# Editing a minibinder against ribosome-binding factor A

A tryptophan, the only one in the target's sequence, sits on a strand at the site studied here. The target is ribosome-binding factor A from the Parcubacteria group, and the binder is a 70-residue minibinder.

Target: MSGHRKEKLAELYRRVATEFLQKNISAVDFVLSITNIDLSDKLSRLKIYFSVWPDQKEKDVIKSLEGLKKELRAEVGGRVKTKFVPDIEFILDESEKKRLKIEELLNKQK

Starting binder: QYEGYNEYDVIVQLKNGKSRAFRVYAKKLNEKELRLIIEQFGKKSKLSEKDIKEMIDIVIEYFKILYLNQ

This is the structural model for those sequences.
């Protein structure tokens, strides 16, 4: 697949994932951000990088994401007609750990 | 990490369980501009004024934290 087609496919997966997660995550009072999407060259693996705010909600949201992984893969397979449905991996954005620590300190000062 | 681009798909889940998702193409977007975008989105998606305020508050706090780590 050409680079342009791979990029367009990754963007379609991003849109499908965002719409699905917005409708299906059961936790409340949080922000979930999809900060990056990485589709493997063989189109067989989709890495979804994310962050959660506030930090206290992170565990609940991660649990919900892992519980939704199979359904998200099925949704992707139903909405995106490709030869292979990618395996989905949720990856916590590592740069967010510095931000979450600073946020905790700031909230204590309030 | 494209030069000059930060593109985030943001999902907000309010305390009452209402959920909205939007995309922010944030290159040096200031707080005032972000509040306006969120407010317009909330009105177009038919959220109440109370829900819009809650959404603005939580998203703005998130983006303030994000900019402190840059």

All structures and outcomes here are model predictions, and none comes from an experiment. The binder's first strand pairs with the target strand running from Asp29 to Ile34, while a binder helix lies against that tryptophan, Trp53. Every edit is made to the binder, and each design is built on the running best and compared with it.

1. What follows from p.Arg20Leu, at a second-strand position that only grazes the target's Gln22? The edit is predicted to be advantageous, and this design becomes the running best. Leu20 is just as peripheral, although the binder's Val12 now rests on target Val31. The contacts offer no clear explanation; leucine may suit the binder's own fold.

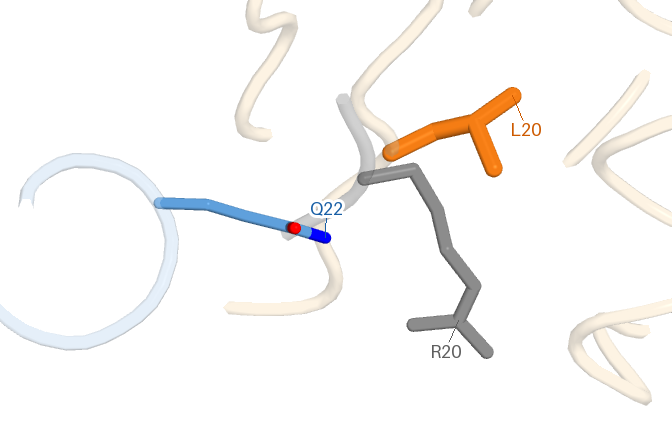
The p.Arg20Leu edit beside target Gln22, with the old side chain gray, the new one orange and target residues blue. Here and below, any dashes link polar atoms that lie close in one sampled model; only those that persist from model to model count as bonds in the text.

2. Arg23 forms a salt bridge with target Glu11, and Phe63 brushes target Ser33. How do p.Arg23Lys and p.Phe63Met fare together? The design scores below the running best. Lys23 keeps the bridge, but Met63 has no lasting target contact, and the binder's Asp9 loses its hydrogen bond to target Thr18. Either edit could be responsible.

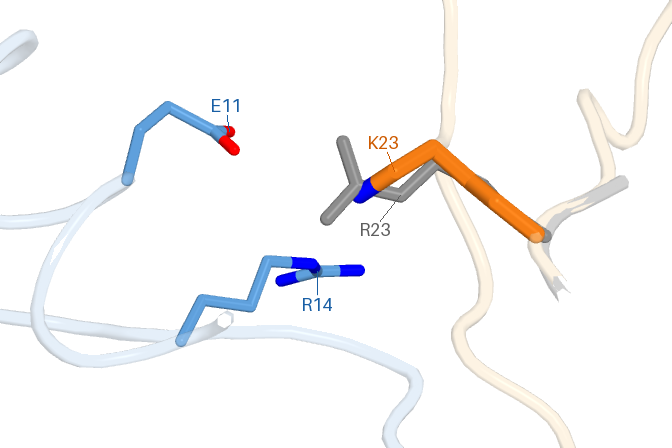
The p.Arg23Lys edit with target Glu11 and Arg14.

3. What about p.Ser19Tyr with p.Tyr62Val? Ser19 hydrogen-bonds to target Gln22, while Tyr62 lies on target Val31, Ser33 and Trp53 and hydrogen-bonds to Ser33 and Ser51. The result is a large predicted loss, and the binder cannot be placed reliably. Valine may be too short to cover that surface, or tyrosine too bulky at position 19.

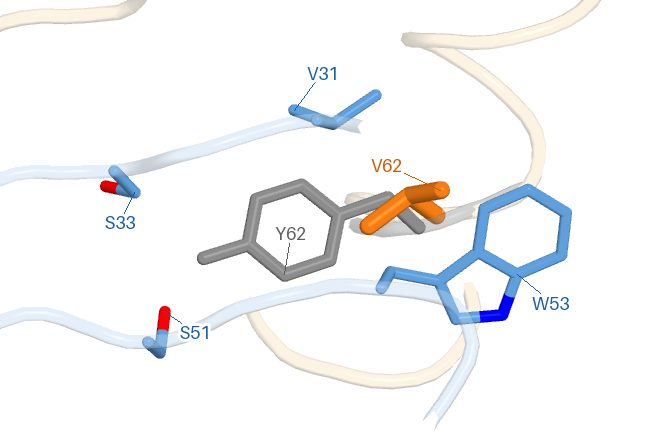
The p.Tyr62Val edit with target Val31, Ser33, Ser51 and Trp53.

4. Glu7 sits near the like-charged target Glu11, Arg23 pairs with that glutamate, and Leu14 skims target Val28 and Asp29. What do p.Glu7Arg, p.Leu14Val and p.Arg23Glu do? The combination is predicted to be deleterious. Arg7 takes over the bridge to Glu11 but lies against the positive target Arg14, Glu23 loses steady contact, and Val14 stays marginal. The charge swap may merely move the bridge while disturbing nearby hydrogen bonds, including that from binder Asp9 to target Thr18.

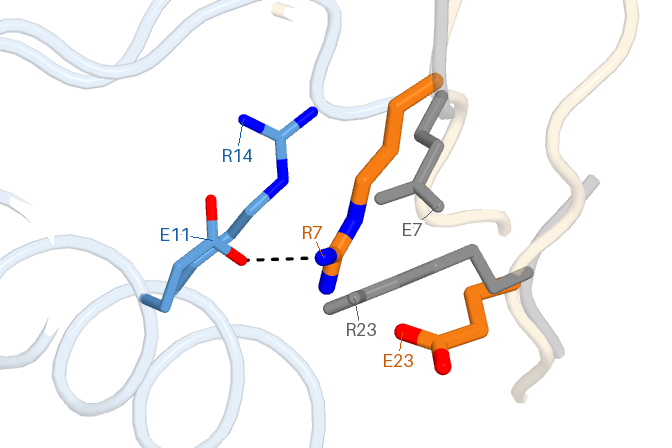
The p.Glu7Arg and p.Arg23Glu edits with target Glu11 and Arg14.

5. Does p.Lys15Arg matter, given that this loop lysine leans on target Asp29? It is predicted to be neutral and is not kept. Arg15 hardly reaches target Val28 and Asp29, which suggests that the lysine's contact contributes little.

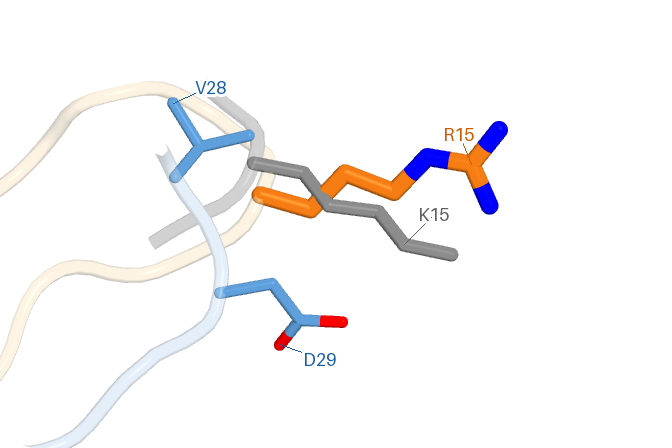
The p.Lys15Arg edit with target Val28 and Asp29.

6. In the binder's helix, Ile65 rests on target Trp53 and Leu66 has no steady partner. Where do p.Ile65Glu and p.Leu66Tyr lead? They bring a predicted gain, and both are carried forward. Glu65 still lies on Trp53, despite the nearby negative charge of target Glu103. Tyr66 hydrogen-bonds to target Asp93, touches Glu96 and makes a backbone hydrogen bond to Arg99, while binder Glu7 gains a salt bridge with target Arg14. Polar groups may suit this charged rim, though neither edit can be credited alone.

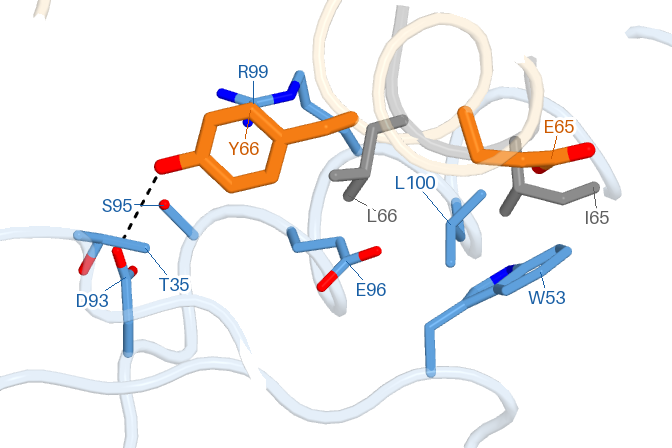
The p.Ile65Glu and p.Leu66Tyr edits amid target residues including Trp53, Asp93, Glu96 and Arg99.

7. Val10, in the pairing strand, sits against target Ser33. What is the effect of p.Val10Ile? The edit is expected to hurt. Ile10 keeps that contact, but binder Glu7 loses its packing and salt bridge with target Arg14. The extra carbon may nudge the strand out of position.

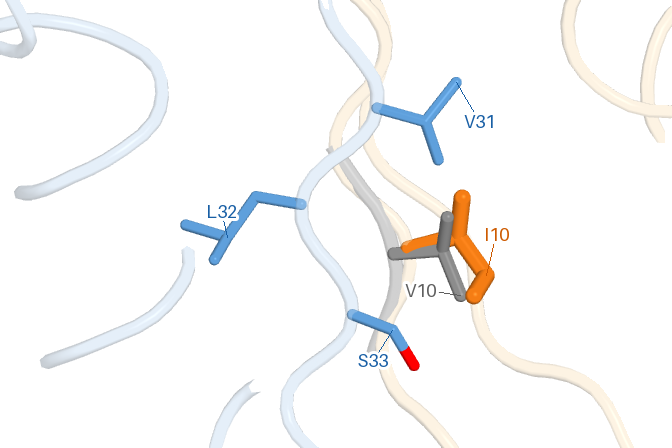
The p.Val10Ile edit with target Val31, Leu32 and Ser33.

8. How does p.Tyr62Met compare, replacing the ring that covers target Val31, Ser33 and Trp53 and bonds to Ser33 and Ser51? It is predicted to be tolerated, and the running best stands. Met62 still covers Val31 and Trp53 without either hydrogen bond. Nonpolar coverage therefore seems to matter more here than the hydroxyl.

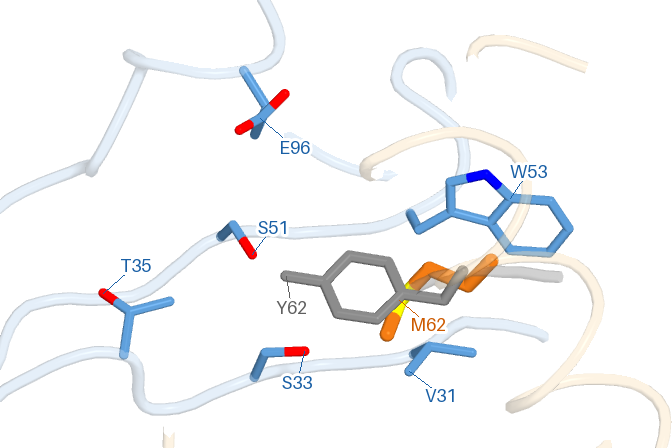
The p.Tyr62Met edit amid target residues including Val31, Ser33, Ser51 and Trp53.

9. Gln13 lies on target Val28 and Phe30, bonds to the Ala27 backbone and pairs with the target strand; Tyr66 contacts target Asp93, Glu96 and Arg99. What comes of p.Gln13Asp with p.Tyr66Lys? The pair is predicted to be damaging. Asp13 keeps the packing and pairing but bonds to the backbone of target Asp29 instead of Ala27. Lys66 forms a salt bridge with Glu96 and loses the other partners. A carboxylate beside nonpolar residues and an aspartate is a plausible cost, though it is not isolated.

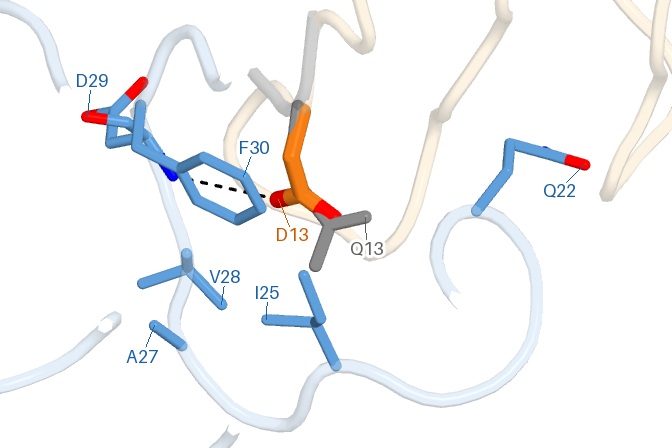
The p.Gln13Asp edit amid target residues including Ala27, Val28, Asp29 and Phe30.

10. With Gln13 still on target Val28 and Phe30 and Tyr66 still bonded to target Asp93, what do p.Gln13Asn and p.Tyr66Leu give? The design scores level with the running best and is set aside. Asn13 keeps the strand pairing, touches Phe30 and bonds to the backbones of target Ile25 and Ala27. Leu66 only rests on target Glu96. The tyrosine's hydrogen bonds seem dispensable, unless the asparagine compensates.

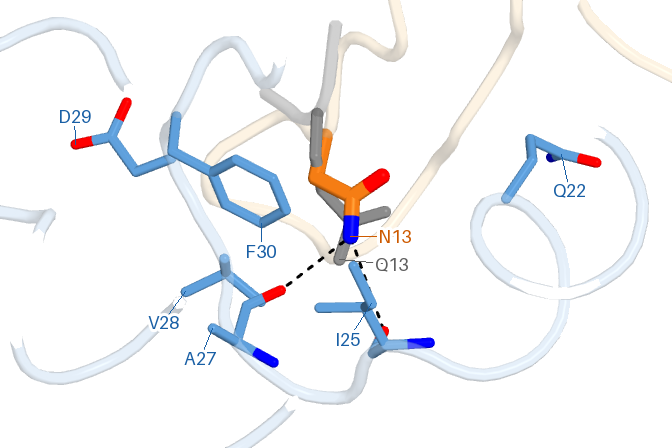
The p.Gln13Asn edit amid target residues including Ile25, Ala27 and Phe30.

11. Leu14 shares a backbone hydrogen bond with target Asp29, Arg23 sits near target Arg14 and Arg15, and Glu61 grazes target Trp53. What happens with p.Leu14Tyr, p.Arg23Asp and p.Glu61Gln? This design falls far below the running best. Tyr14 loses the backbone bond and Asp23 has no stable contact, although Gln61 settles on Trp53. Fraying at the end of the paired strand may contribute, as may the acid at position 23, which echoes design 4.

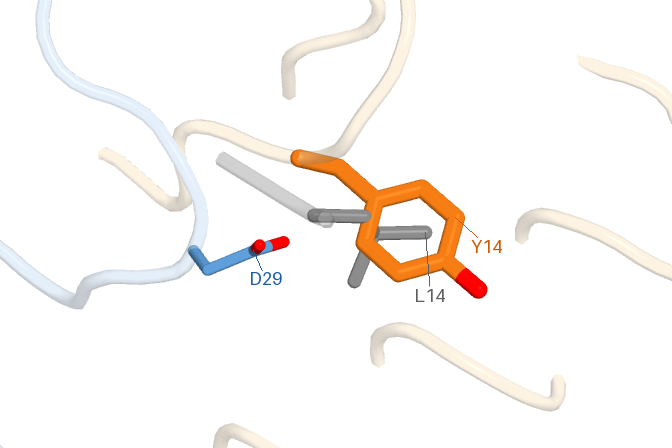
The p.Leu14Tyr edit with target Asp29.

12. Ile11 nestles among target Thr18, Leu21, Gln22 and Leu32, while Tyr62 and Glu65 both touch target Trp53. What is the result of p.Ile11Lys, p.Tyr62Arg and p.Glu65Lys? They are predicted to be severely damaging, and no dependable binding pose emerges. Burying charge at the largely nonpolar sites around positions 11 and 62 is a likely cause, but the three edits cannot be separated.

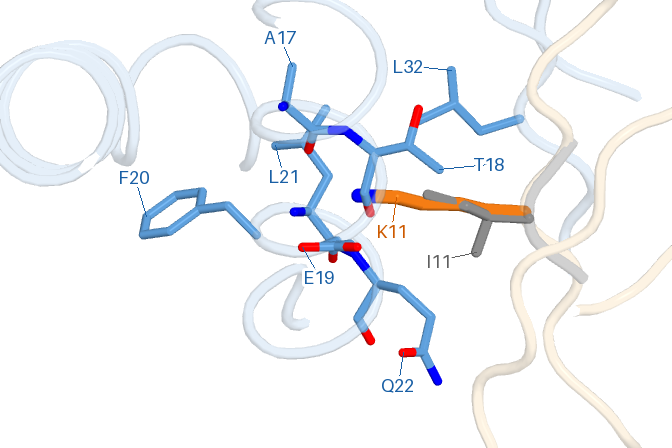
The p.Ile11Lys edit, laid onto the earlier design's pose, amid target residues including Thr18, Leu21, Gln22 and Leu32.

13. Ser19 touches and hydrogen-bonds to target Gln22, which Leu20 only brushes. How do p.Ser19Asn and p.Leu20His turn out? A large loss is predicted. Asn19 still bonds to Gln22 and His20 stays peripheral, yet the binder shifts and its Gln13 loses backbone pairing with target Asp29. The second strand may help position the first, perhaps needing a small residue at 19 or an aliphatic one at 20.

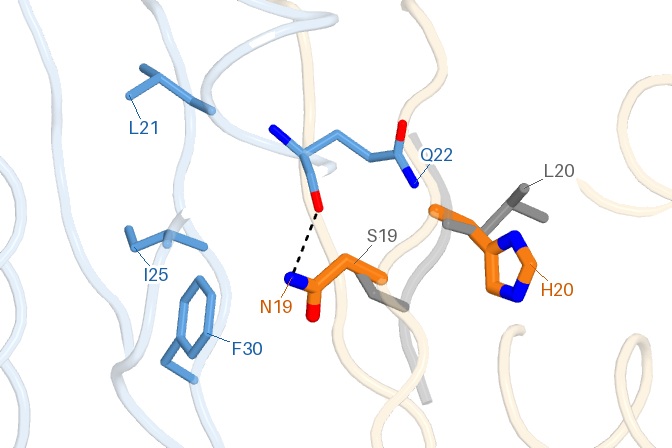
The p.Ser19Asn and p.Leu20His edits with target Leu21, Gln22, Ile25 and Phe30.

14. What of p.Gln13Val, p.Ile58Met and p.Glu61Ala? Gln13 lies on target Val28 and Phe30 and bonds to the Ala27 backbone; Ile58 and Glu61 just reach target Trp53, with Ile58 also skimming Val31. The set is predicted to be beneficial and becomes the running best. Val13 gives up the Ala27 bond but keeps the packing and pairing. Met58 spreads across Phe30, Val31 and Trp53, and Ala61 sits on Trp53. Together they probably make a closer nonpolar fit, with valine also well suited to a strand.

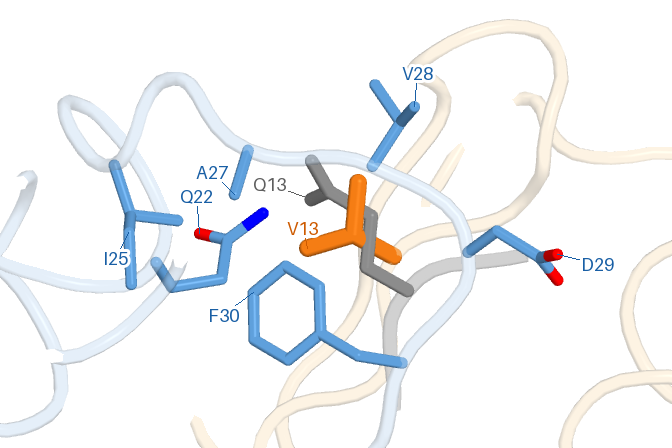
The p.Gln13Val edit amid target residues including Ala27, Val28, Asp29 and Phe30.

15. Glu7 now pairs with target Arg14, close to Glu11, and Tyr66 touches target Thr35 and bonds to Asp93. What do p.Glu7Arg and p.Tyr66Arg change? The predicted effect is neutral, so neither is kept. Arg7 forms a salt bridge with Glu11 but sits near Arg14, and Arg66 forms one with Asp93. Each seems to exchange one polar interaction for another of similar worth.

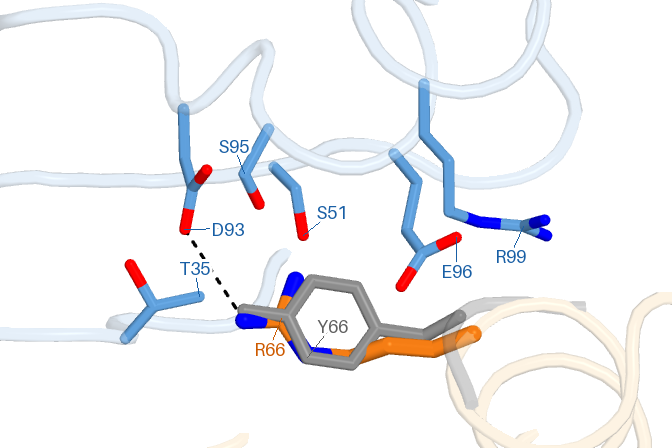
The p.Tyr66Arg edit amid target residues including Thr35 and Asp93.

16. Val13 rests on target Val28 and Phe30, Leu20 grazes target Gln22, and Glu65 touches and bonds to target Trp53 near Asp55. How do p.Val13Asn, p.Leu20His and p.Glu65Lys fare? The combination is expected to hurt. Asn13 adds bonds to the backbones of target Ile25 and Ala27, His20 remains marginal, and Lys65 leaves Trp53 for a salt bridge with Asp55. The new polar contacts may not repay the lost tryptophan contact, and His20 again appears in a lower-ranked design.

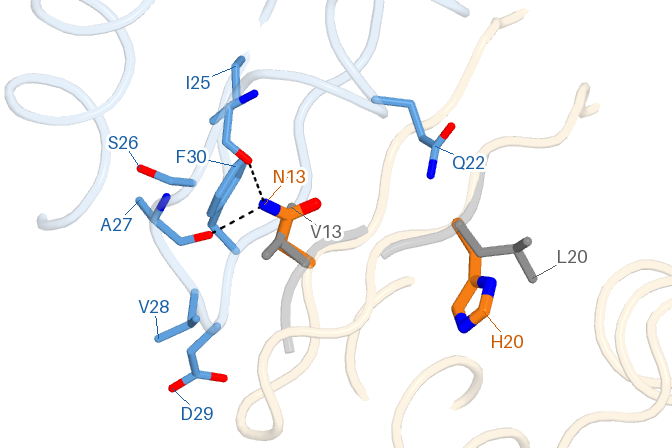
The p.Val13Asn and p.Leu20His edits amid target residues including Gln22, Ile25, Ala27 and Phe30.

17. Asp9 forms a salt bridge with target Arg14 and a hydrogen bond with Thr18, while Leu20 barely meets target Gln22. What follows from p.Asp9Ser with p.Leu20Ile? Both together are predicted to be tolerated, leaving the running best unchanged. Ser9 loses those two bonds but touches Arg14, Thr18 and Ile34 and keeps its backbone pairing with Ile34; Ile20 stays peripheral. The backbone at position 9 may matter more than the charge.

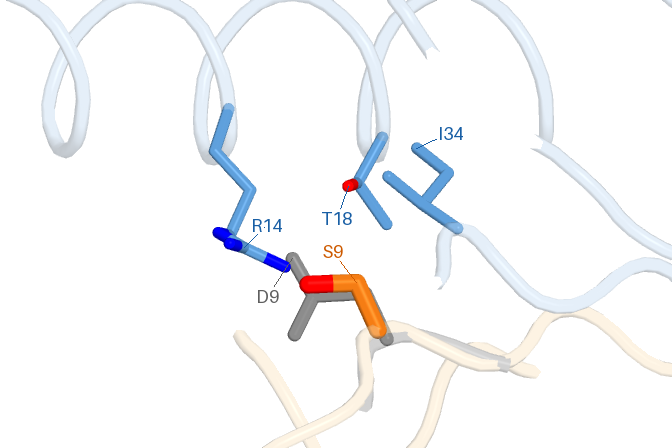
The p.Asp9Ser edit with target Arg14, Thr18 and Ile34.

Design 14 is the overall best, scoring far above the start with a confidently predicted interface. It carries p.Gln13Val, p.Arg20Leu, p.Ile58Met, p.Glu61Ala, p.Ile65Glu and p.Leu66Tyr.

Final binder: QYEGYNEYDVIVVLKNGKSLAFRVYAKKLNEKELRLIIEQFGKKSKLSEKDIKEMIDMVIAYFKEYYLNQ

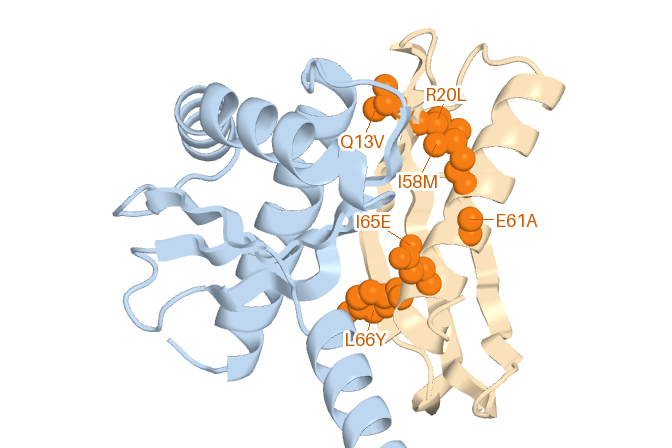
The whole final complex, with the target pale blue, the binder pale orange and side chains that differ from the start as orange spheres.

The predictions favor a binder whose positions 9, 11, 13 and 14 pair backbone to backbone with the target between Asp29 and Ile34. Along that strand they favor valine at 10, isoleucine at 11 against target Leu21 and Leu32, and valine or an uncharged amide at 13. The binder's Phe41, never edited, adds packing on the target helix at Arg15, Thr18 and Glu19.

On the binder's helix, the predictions favor covering target Phe30, Val31 and Trp53, with methionine at 58, alanine at 61, tyrosine or methionine at 62, and a residue at 65 that stays on the tryptophan. Positions 7, 15 and 66 appear more permissive, and added salt bridges are no guarantee of a predicted gain. On the second strand, serine at 19 and an aliphatic residue at 20 are the safest choices.

The features to avoid, mostly inferred from combined edits, are charge at binder positions 11, 13 or 62, a short side chain at 62, larger ones at 10 or 19, histidine at 20, an acid at 23, and anything that loosens the strand pairing.